Client: My target is the EKC/KEOPS complex subunit CGI121 from Debaryomyces hansenii: MVYEELKLAQFPNCTVLIFLFTGVDTPVLKQVKEQLISGNKDYDFCFLNPQHIISLEHLYSSIHKAVLNHEFGNMRAKTLNTEIIFNLSPINNIMDALKRFGVDEACPNLITIKVLPTSECNEIAFKDLNDHLLKILSTNDSHNPRLNNEIIFDSLVDLKKLKKVYKLNDAKFSKDESDLQGELTRLAIGACQLRGC

My starting nanobody is: EVQLVESGGGVVQPGGSLRLSCAASGFTDNNTRMYWYRQAAGIERELIASINNNGLTKYADSVKGRFTISRDNSENTMYLQMNSLRAEDTGLYYCVKKVIVGSSENGLALVWGQGTLVTVSS

A model of the two together, with the target as the first chain:
């Protein structure tokens, strides 16, 4: 069972599970998009392509804001899953955010997020959830690695696309690779926080 | 079956050049960081260069300015251009690729090639 667990100190009744799947086949990605549109309850997850995500901190910032907006009745989107996607985008347009960060049939890597009541969280529930995801994504444990900053930076993000999305092509960055991920993280989060609503 | 196959090694005089190639096969959609290591007799393996999926490179001080790592993701091939070779560059040169594997641990492993021999001698 492989996932990142995010607990939000301000929202102890809410637990966030984050999964990474690699090598997801194009027909499966198309099916996920179709099932999301049809409102199939078996697909009630936040599905993200990771090409424009620079770090765990970037992702966590969007999740935290989505949960906050949900708890205070301030969501722009109709669902928490879509709110997470919207909070990743520097553009004040939900459909644009879904296009850029949602399921992309050309991207075989998929981040999957489930937000659960903490009272429903136990090892059996997590195993059932993981088994369910392996089934609907037609995959196995060898393609379900733990998400981390090294995998994101070295294998998942497309820096050229990310710089275009956040309008960072002219920005000057440290030549030290270990600093670059942090710099891009701060700029991406900052762009999302300054988004005109 | 995953494989890394190095080629391009040989004997060269000091000041000469060689171009090493590494062909990767059997890897799935895992476009990950790749490395060149070298090992001289009686010495530990030394990381000399790396390149990630976005083309970001790092070099050991001992080769900086003389060696250039590159990759062609469409061909699953990595290269090392070695210029201004010195006697101390003699050694076995390994291609190494990071892979993302599903596990309860860190989700990362290294795959090593067999190496190609570079000999710099007069």

How does it sit?

Consultant: The structures and binding effects here are computed, so treat them as plausible estimates rather than measurements. Numbering runs sequentially along each chain, not by an antibody scheme.

In CDR1, R33 forms salt bridges with target D154 and E177. In CDR2, N53 and N54 hydrogen-bond to the target backbone at S155, V157 and L159, while L56 rests against target F153, L159, E177 and L180. In CDR3, K98 pairs with target E150 and D154, and I100 and L108 cover the area around target I151.

Client: What does D29M do? That CDR1 aspartate has no lasting target contact.

Consultant: The nanobody is predicted to bind far more weakly, so the start remains the baseline. No reliable pose emerges, and the contacts don't explain why.

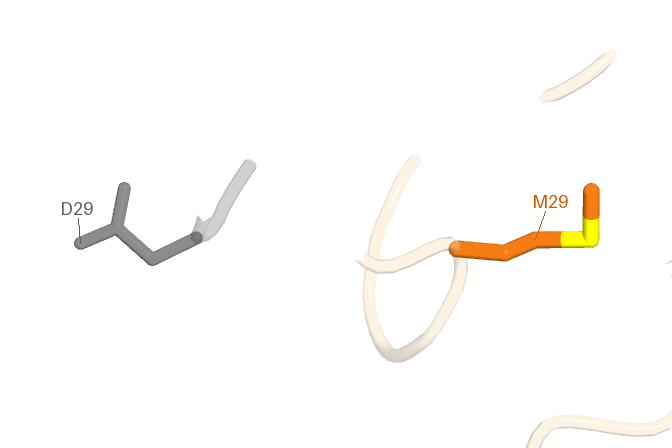
D29M is shown with the old binder laid onto the new pose, the old side chain gray and the new one orange; target residues, blue in close-ups, are too distant to appear. Each close-up shows one of several predicted models, with close polar atoms joined by dashes; the text follows the consensus of the predictions, so the two can differ.

Client: And T32L+N53R? T32 grazes target D154 and S155, and N53 bonds to the S155 backbone.

Consultant: Predicted binding is about the same, and neither edit is kept. L32 only brushes target S155, while R53 lies along target D154 to V157 and forms a salt bridge with D158. However, K98, I100 and G102 in CDR3 each lose a contact, which may cancel the gain.

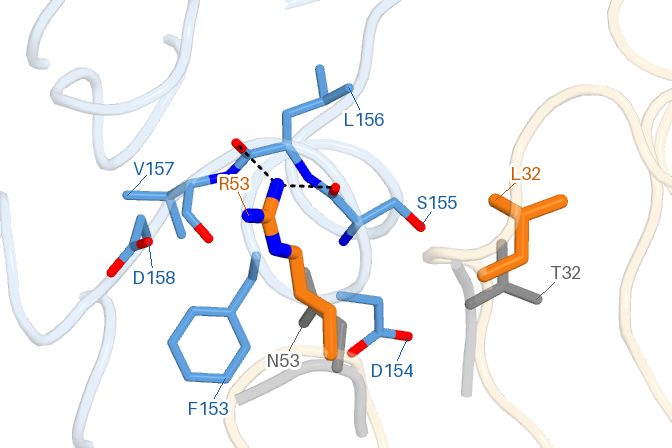
N53R and T32L are shown with target residues F153 through D158.

Client: What about D29Y+S103T? D29 has no steady partner, and S103 in CDR3 just reaches target V2.

Consultant: This pair is predicted to bind far more weakly and is dropped. Without a dependable pose, there are no contacts to explain the loss.

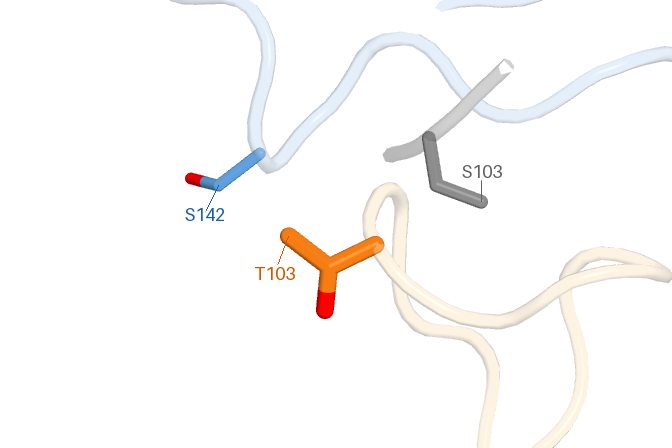
S103T is shown with target S142.

Client: How does R33N+V101Y fare? R33 bridges to target D154 and E177, and V101 in CDR3 skims target S142 and P145.

Consultant: Far weaker binding is predicted, so the baseline stands. The pose is uncertain. Removing a positive charge from between two acidic residues is a plausible cause, though V101Y could contribute.

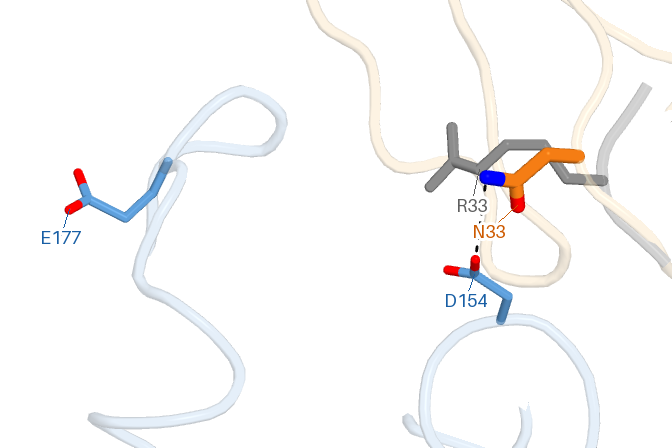
R33N is shown with target D154 and E177.

Client: And N31L+G107K? N31 in CDR1 lightly meets target D154 and S155, as G107 in CDR3 does target P145 and I151.

Consultant: Modelled binding hardly changes, and the edits are left behind. The pose shifts: L31 rests on target S155 and bonds to it through its own backbone, while K107 finds no steady partner. Binder K64 gains a salt bridge to target D176, but K98, G102 and N106 lose polar contacts, suggesting an even trade.

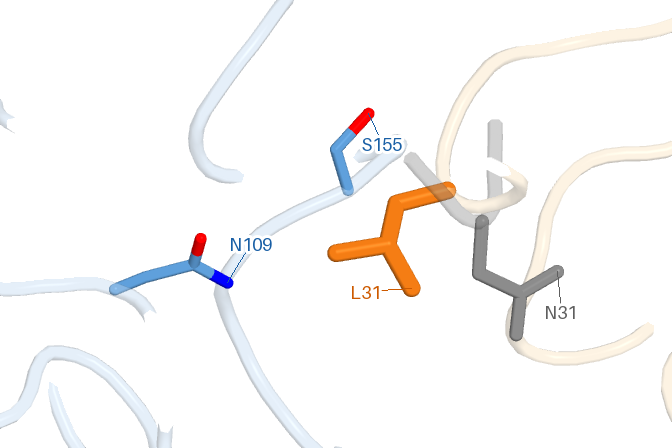
N31L is shown with target N109 and S155.

Client: What happens with N31Y+N53Y? N31 grazes target D154 and S155, and N53 holds the S155 backbone.

Consultant: It is predicted to bind more weakly and isn't kept. Y31 hydrogen-bonds to target Q51 and leans on S155 and L156. But Y53 loses the backbone bond, and binder I100 comes off target P145 and I151. The rings may cost more in fit than they add.

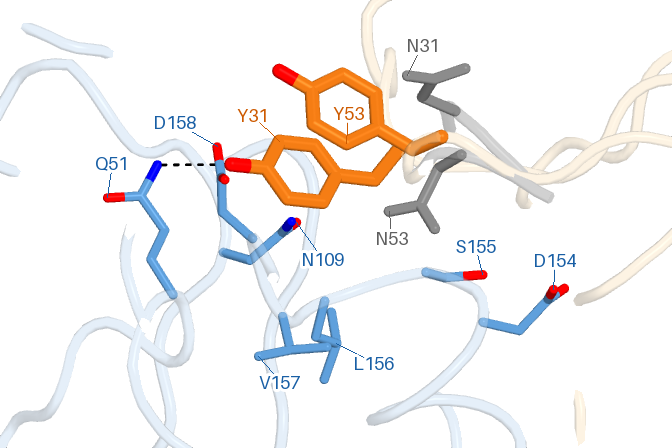
N31Y and N53Y are shown with target Q51, N109 and D154 through D158.

Client: What of D29F, at the aspartate with no regular target contact?

Consultant: The prediction is much weaker binding, with no trustworthy pose, so the baseline holds. Methionine, tyrosine and phenylalanine all appear in poor designs, perhaps because the starting loop cannot accommodate bulk here.

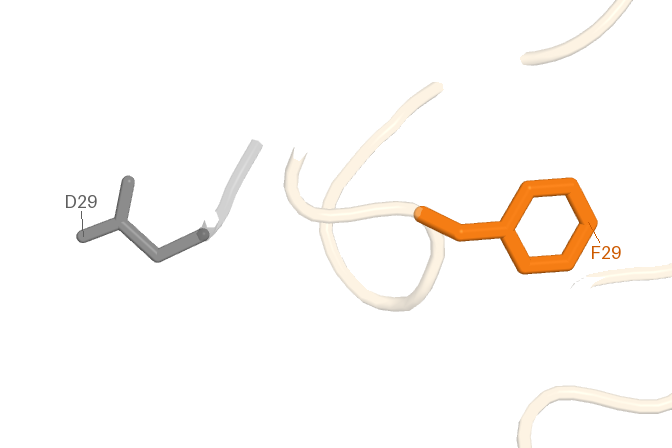
D29F is shown with the old binder laid onto the new pose and no target residue near enough to draw.

Client: And T28Y+N106Y? T28 in CDR1 brushes target H143, and N106 in CDR3 bonds through its backbone to target N148.

Consultant: This design is predicted to bind more weakly and is set aside. Y28 lies against target G23 and H143 and hydrogen-bonds to both, while Y106 keeps the backbone bond. Binder G102 loses its bond to target S142, but that also happens in neutral trials, so the contacts give no clear explanation.

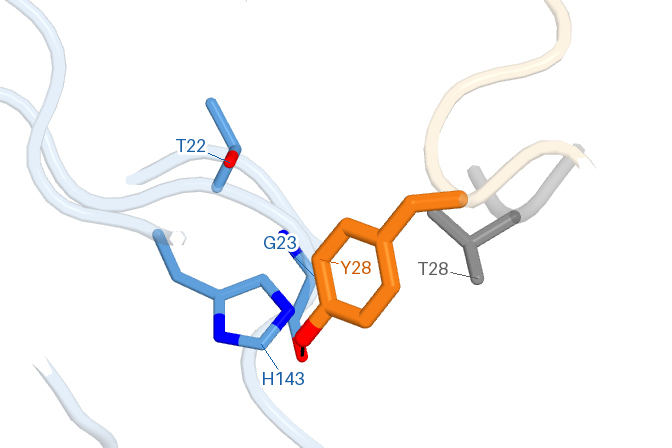
T28Y is shown with target T22, G23 and H143.

Client: How about D29Y+T32G+S103T? D29 has no steady partner, T32 grazes target D154 and S155, and S103 skims target V2.

Consultant: It is predicted to bind far more tightly and becomes the baseline. Y29 settles against target T22, G23, P108 and H143, hydrogen-bonding to the histidine. G32 and T103 make only light contact. Binder N52 and N53 gain hydrogen bonds to target D154, while K98 loses its bridge there.

Only T32G separates this from the D29Y+S103T trial, so glycine makes the difference in this setting. Having no side chain, it probably gives CDR1 the room or backbone freedom to seat itself.

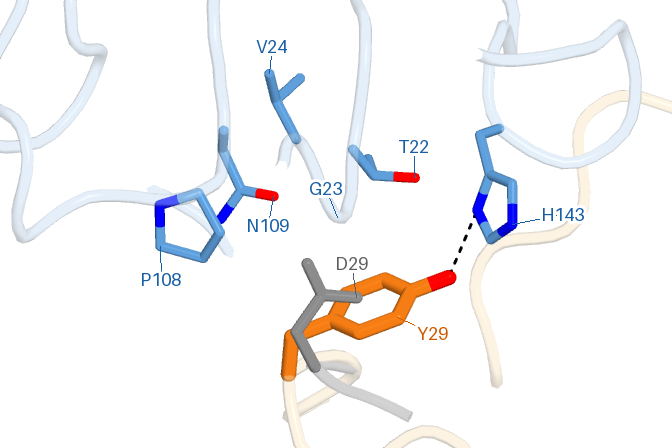
D29Y is shown with target T22, G23, V24, P108, N109 and H143.

Client: What does G32T+T103R+L110D do? G32 lightly meets target D154 and S155, T103 brushes target D141 and S142, and L110 in CDR3 has no lasting contact.

Consultant: Binding is predicted to weaken, and none of these is kept. Neither R103 nor D110 holds the target, and T32 only grazes target S155. Y29 leaves target G23 and H143 for N109 and S155. That fits the idea that position 32 steers the loop, although this trial doesn't isolate it.

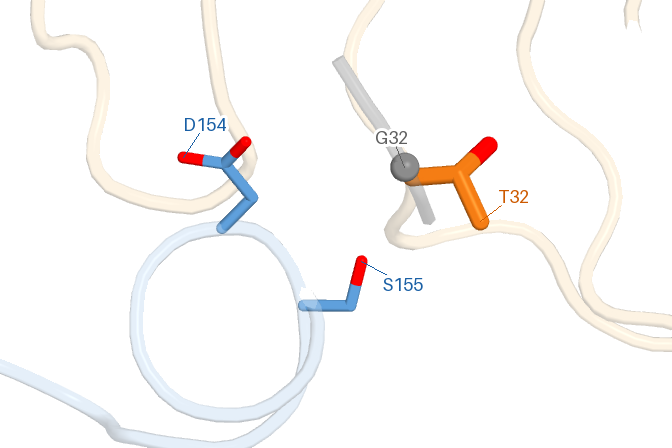
G32T is shown with target D154 and S155.

Client: And Y29T? The tyrosine lies against target T22, G23, P108 and H143, with a hydrogen bond to H143.

Consultant: It is predicted to bind about as tightly, and the baseline keeps Y29. T29 still meets target G23 and P108, while binder N53 and N54 add contact with target S155 and D158. The ring and its hydrogen bond therefore seem dispensable.

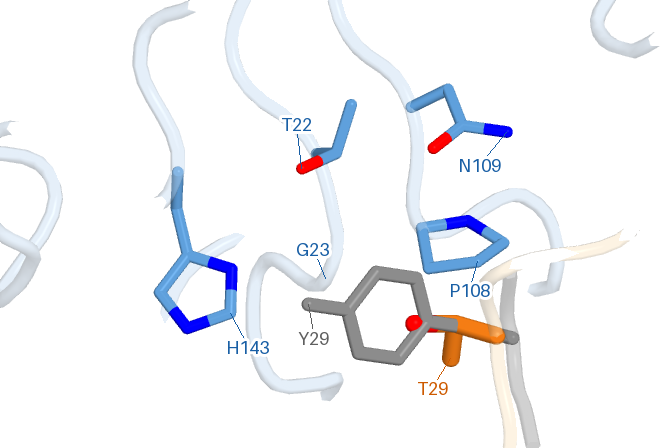
Y29T is shown with target T22, G23, P108, N109 and H143.

Client: What about Y29F+T103S? Y29 occupies that same patch, and T103 skims target D141 and S142.

Consultant: The pair is predicted to bind more weakly, so it goes no further. F29 makes no lasting contact. S103 gains a backbone bond to target D141, but binder N53 and G102 lose theirs to target S155 and S142. Tyrosine and threonine both carry a hydroxyl, so position 29 may prefer some polarity, though T103S could be responsible instead.

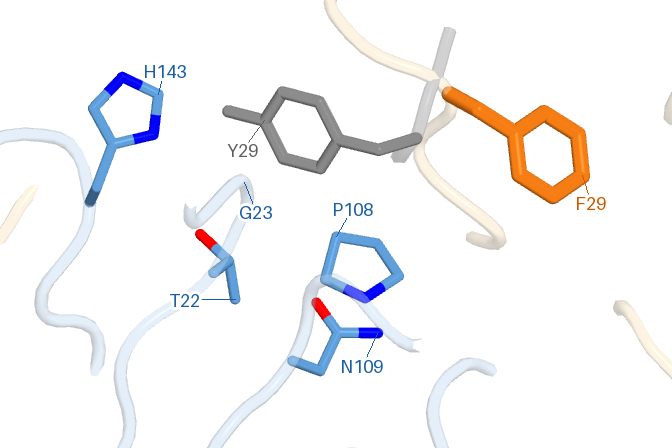
Y29F is shown with target T22, G23, P108, N109 and H143.

Client: And L110E? That leucine has no steady contact with the target.

Consultant: Tighter binding is predicted, and E110 joins the baseline. It doesn't engage the target either, so contacts don't explain the gain. The similar L110D appears in a design predicted to be weaker, but two other edits accompany it there.

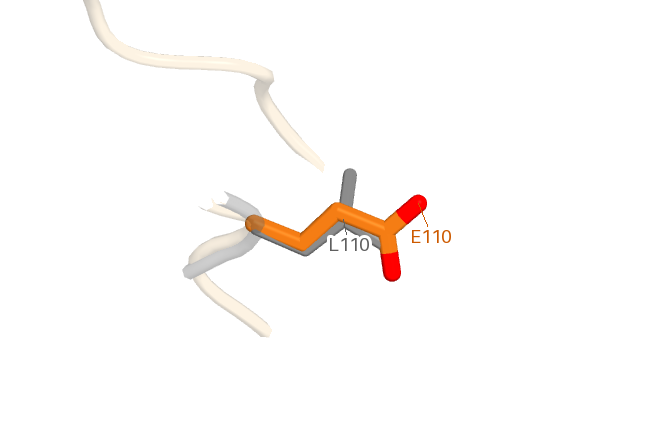
L110E is shown with no target residue close enough to draw.

Client: How does T57S+S104A fare? T57 in CDR2 just reaches target E177, and S104 in CDR3 has no regular partner.

Consultant: It is predicted to bind slightly more tightly, and both edits carry forward. The contacts are essentially unchanged, leaving the small gain unexplained and neither edit singled out.

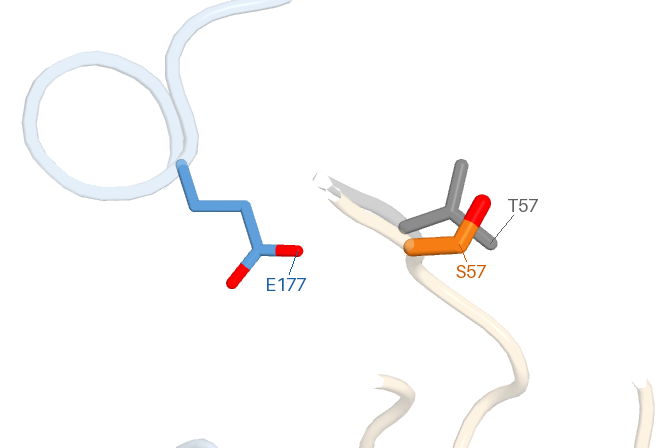
T57S is shown with target E177.

Client: What about N52Y+L56W+T103R? In CDR2, N52 hydrogen-bonds to target D154 and the F153 backbone, and L56 rests on target F153, L159 and E177. T103 brushes target D141 and S142.

Consultant: That design is predicted to bind slightly more weakly, so the baseline stays. Y52 covers target F153, L159 and L180, W56 reaches target L159, K163, F173, K175, L180 and L184, and R103 grazes target D141. But the pose shifts, the hydrogen bonds from binder position 52 disappear, and R33 loses its salt bridges. The added hydrophobic contact probably falls just short of repaying those losses.

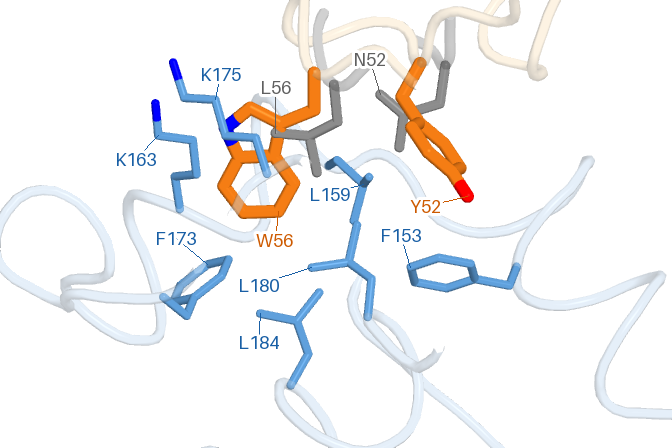
L56W and N52Y are shown with target F153, L159, K163, F173, K175, L180 and L184, with the old binder laid onto the new pose.

Client: Which design is best overall?

Consultant: The one carrying D29Y+T32G+T57S+S103T+S104A+L110E. It is predicted to bind far more tightly than the start, with a confidently modelled interface. Its sequence is: EVQLVESGGGVVQPGGSLRLSCAASGFTYNNGRMYWYRQAAGIERELIASINNNGLSKYADSVKGRFTISRDNSENTMYLQMNSLRAEDTGLYYCVKKVIVGTAENGLAEVWGQGTLVTVSS

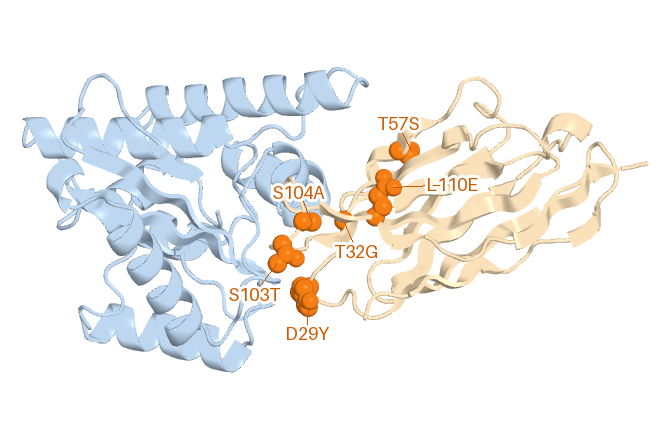
The final complex is shown with the target pale blue, the binder pale orange and the side chains that differ from the start as orange spheres.

Client: So what does this target want from a binder?

Consultant: The predictions favor positive side chains facing its acidic ones: R33 at target D154 and E177, and K98 at target E150. They favor compact hydrogen-bonding residues, N52, N53 and N54, along target F153 to L159. Aliphatic side chains cover the hydrophobic spots, with L56 on target F153 and L159, and I100 and L108 around target I151. The backbones of G102 and N106 hold target S142 and N148. None of these positions is varied alone, so their roles rest mainly on modelled contacts.

In CDR1, the predictions favor glycine at 32, with tyrosine or threonine at 29 against target G23 and P108. They also favor glutamate at binder position 110, despite its lack of steady contact. They argue against bulk at 29 while T32 remains and, more tentatively, against phenylalanine at 29 even with G32, losing R33's salt bridges, or trading CDR2's hydrogen bonds for large aromatic rings.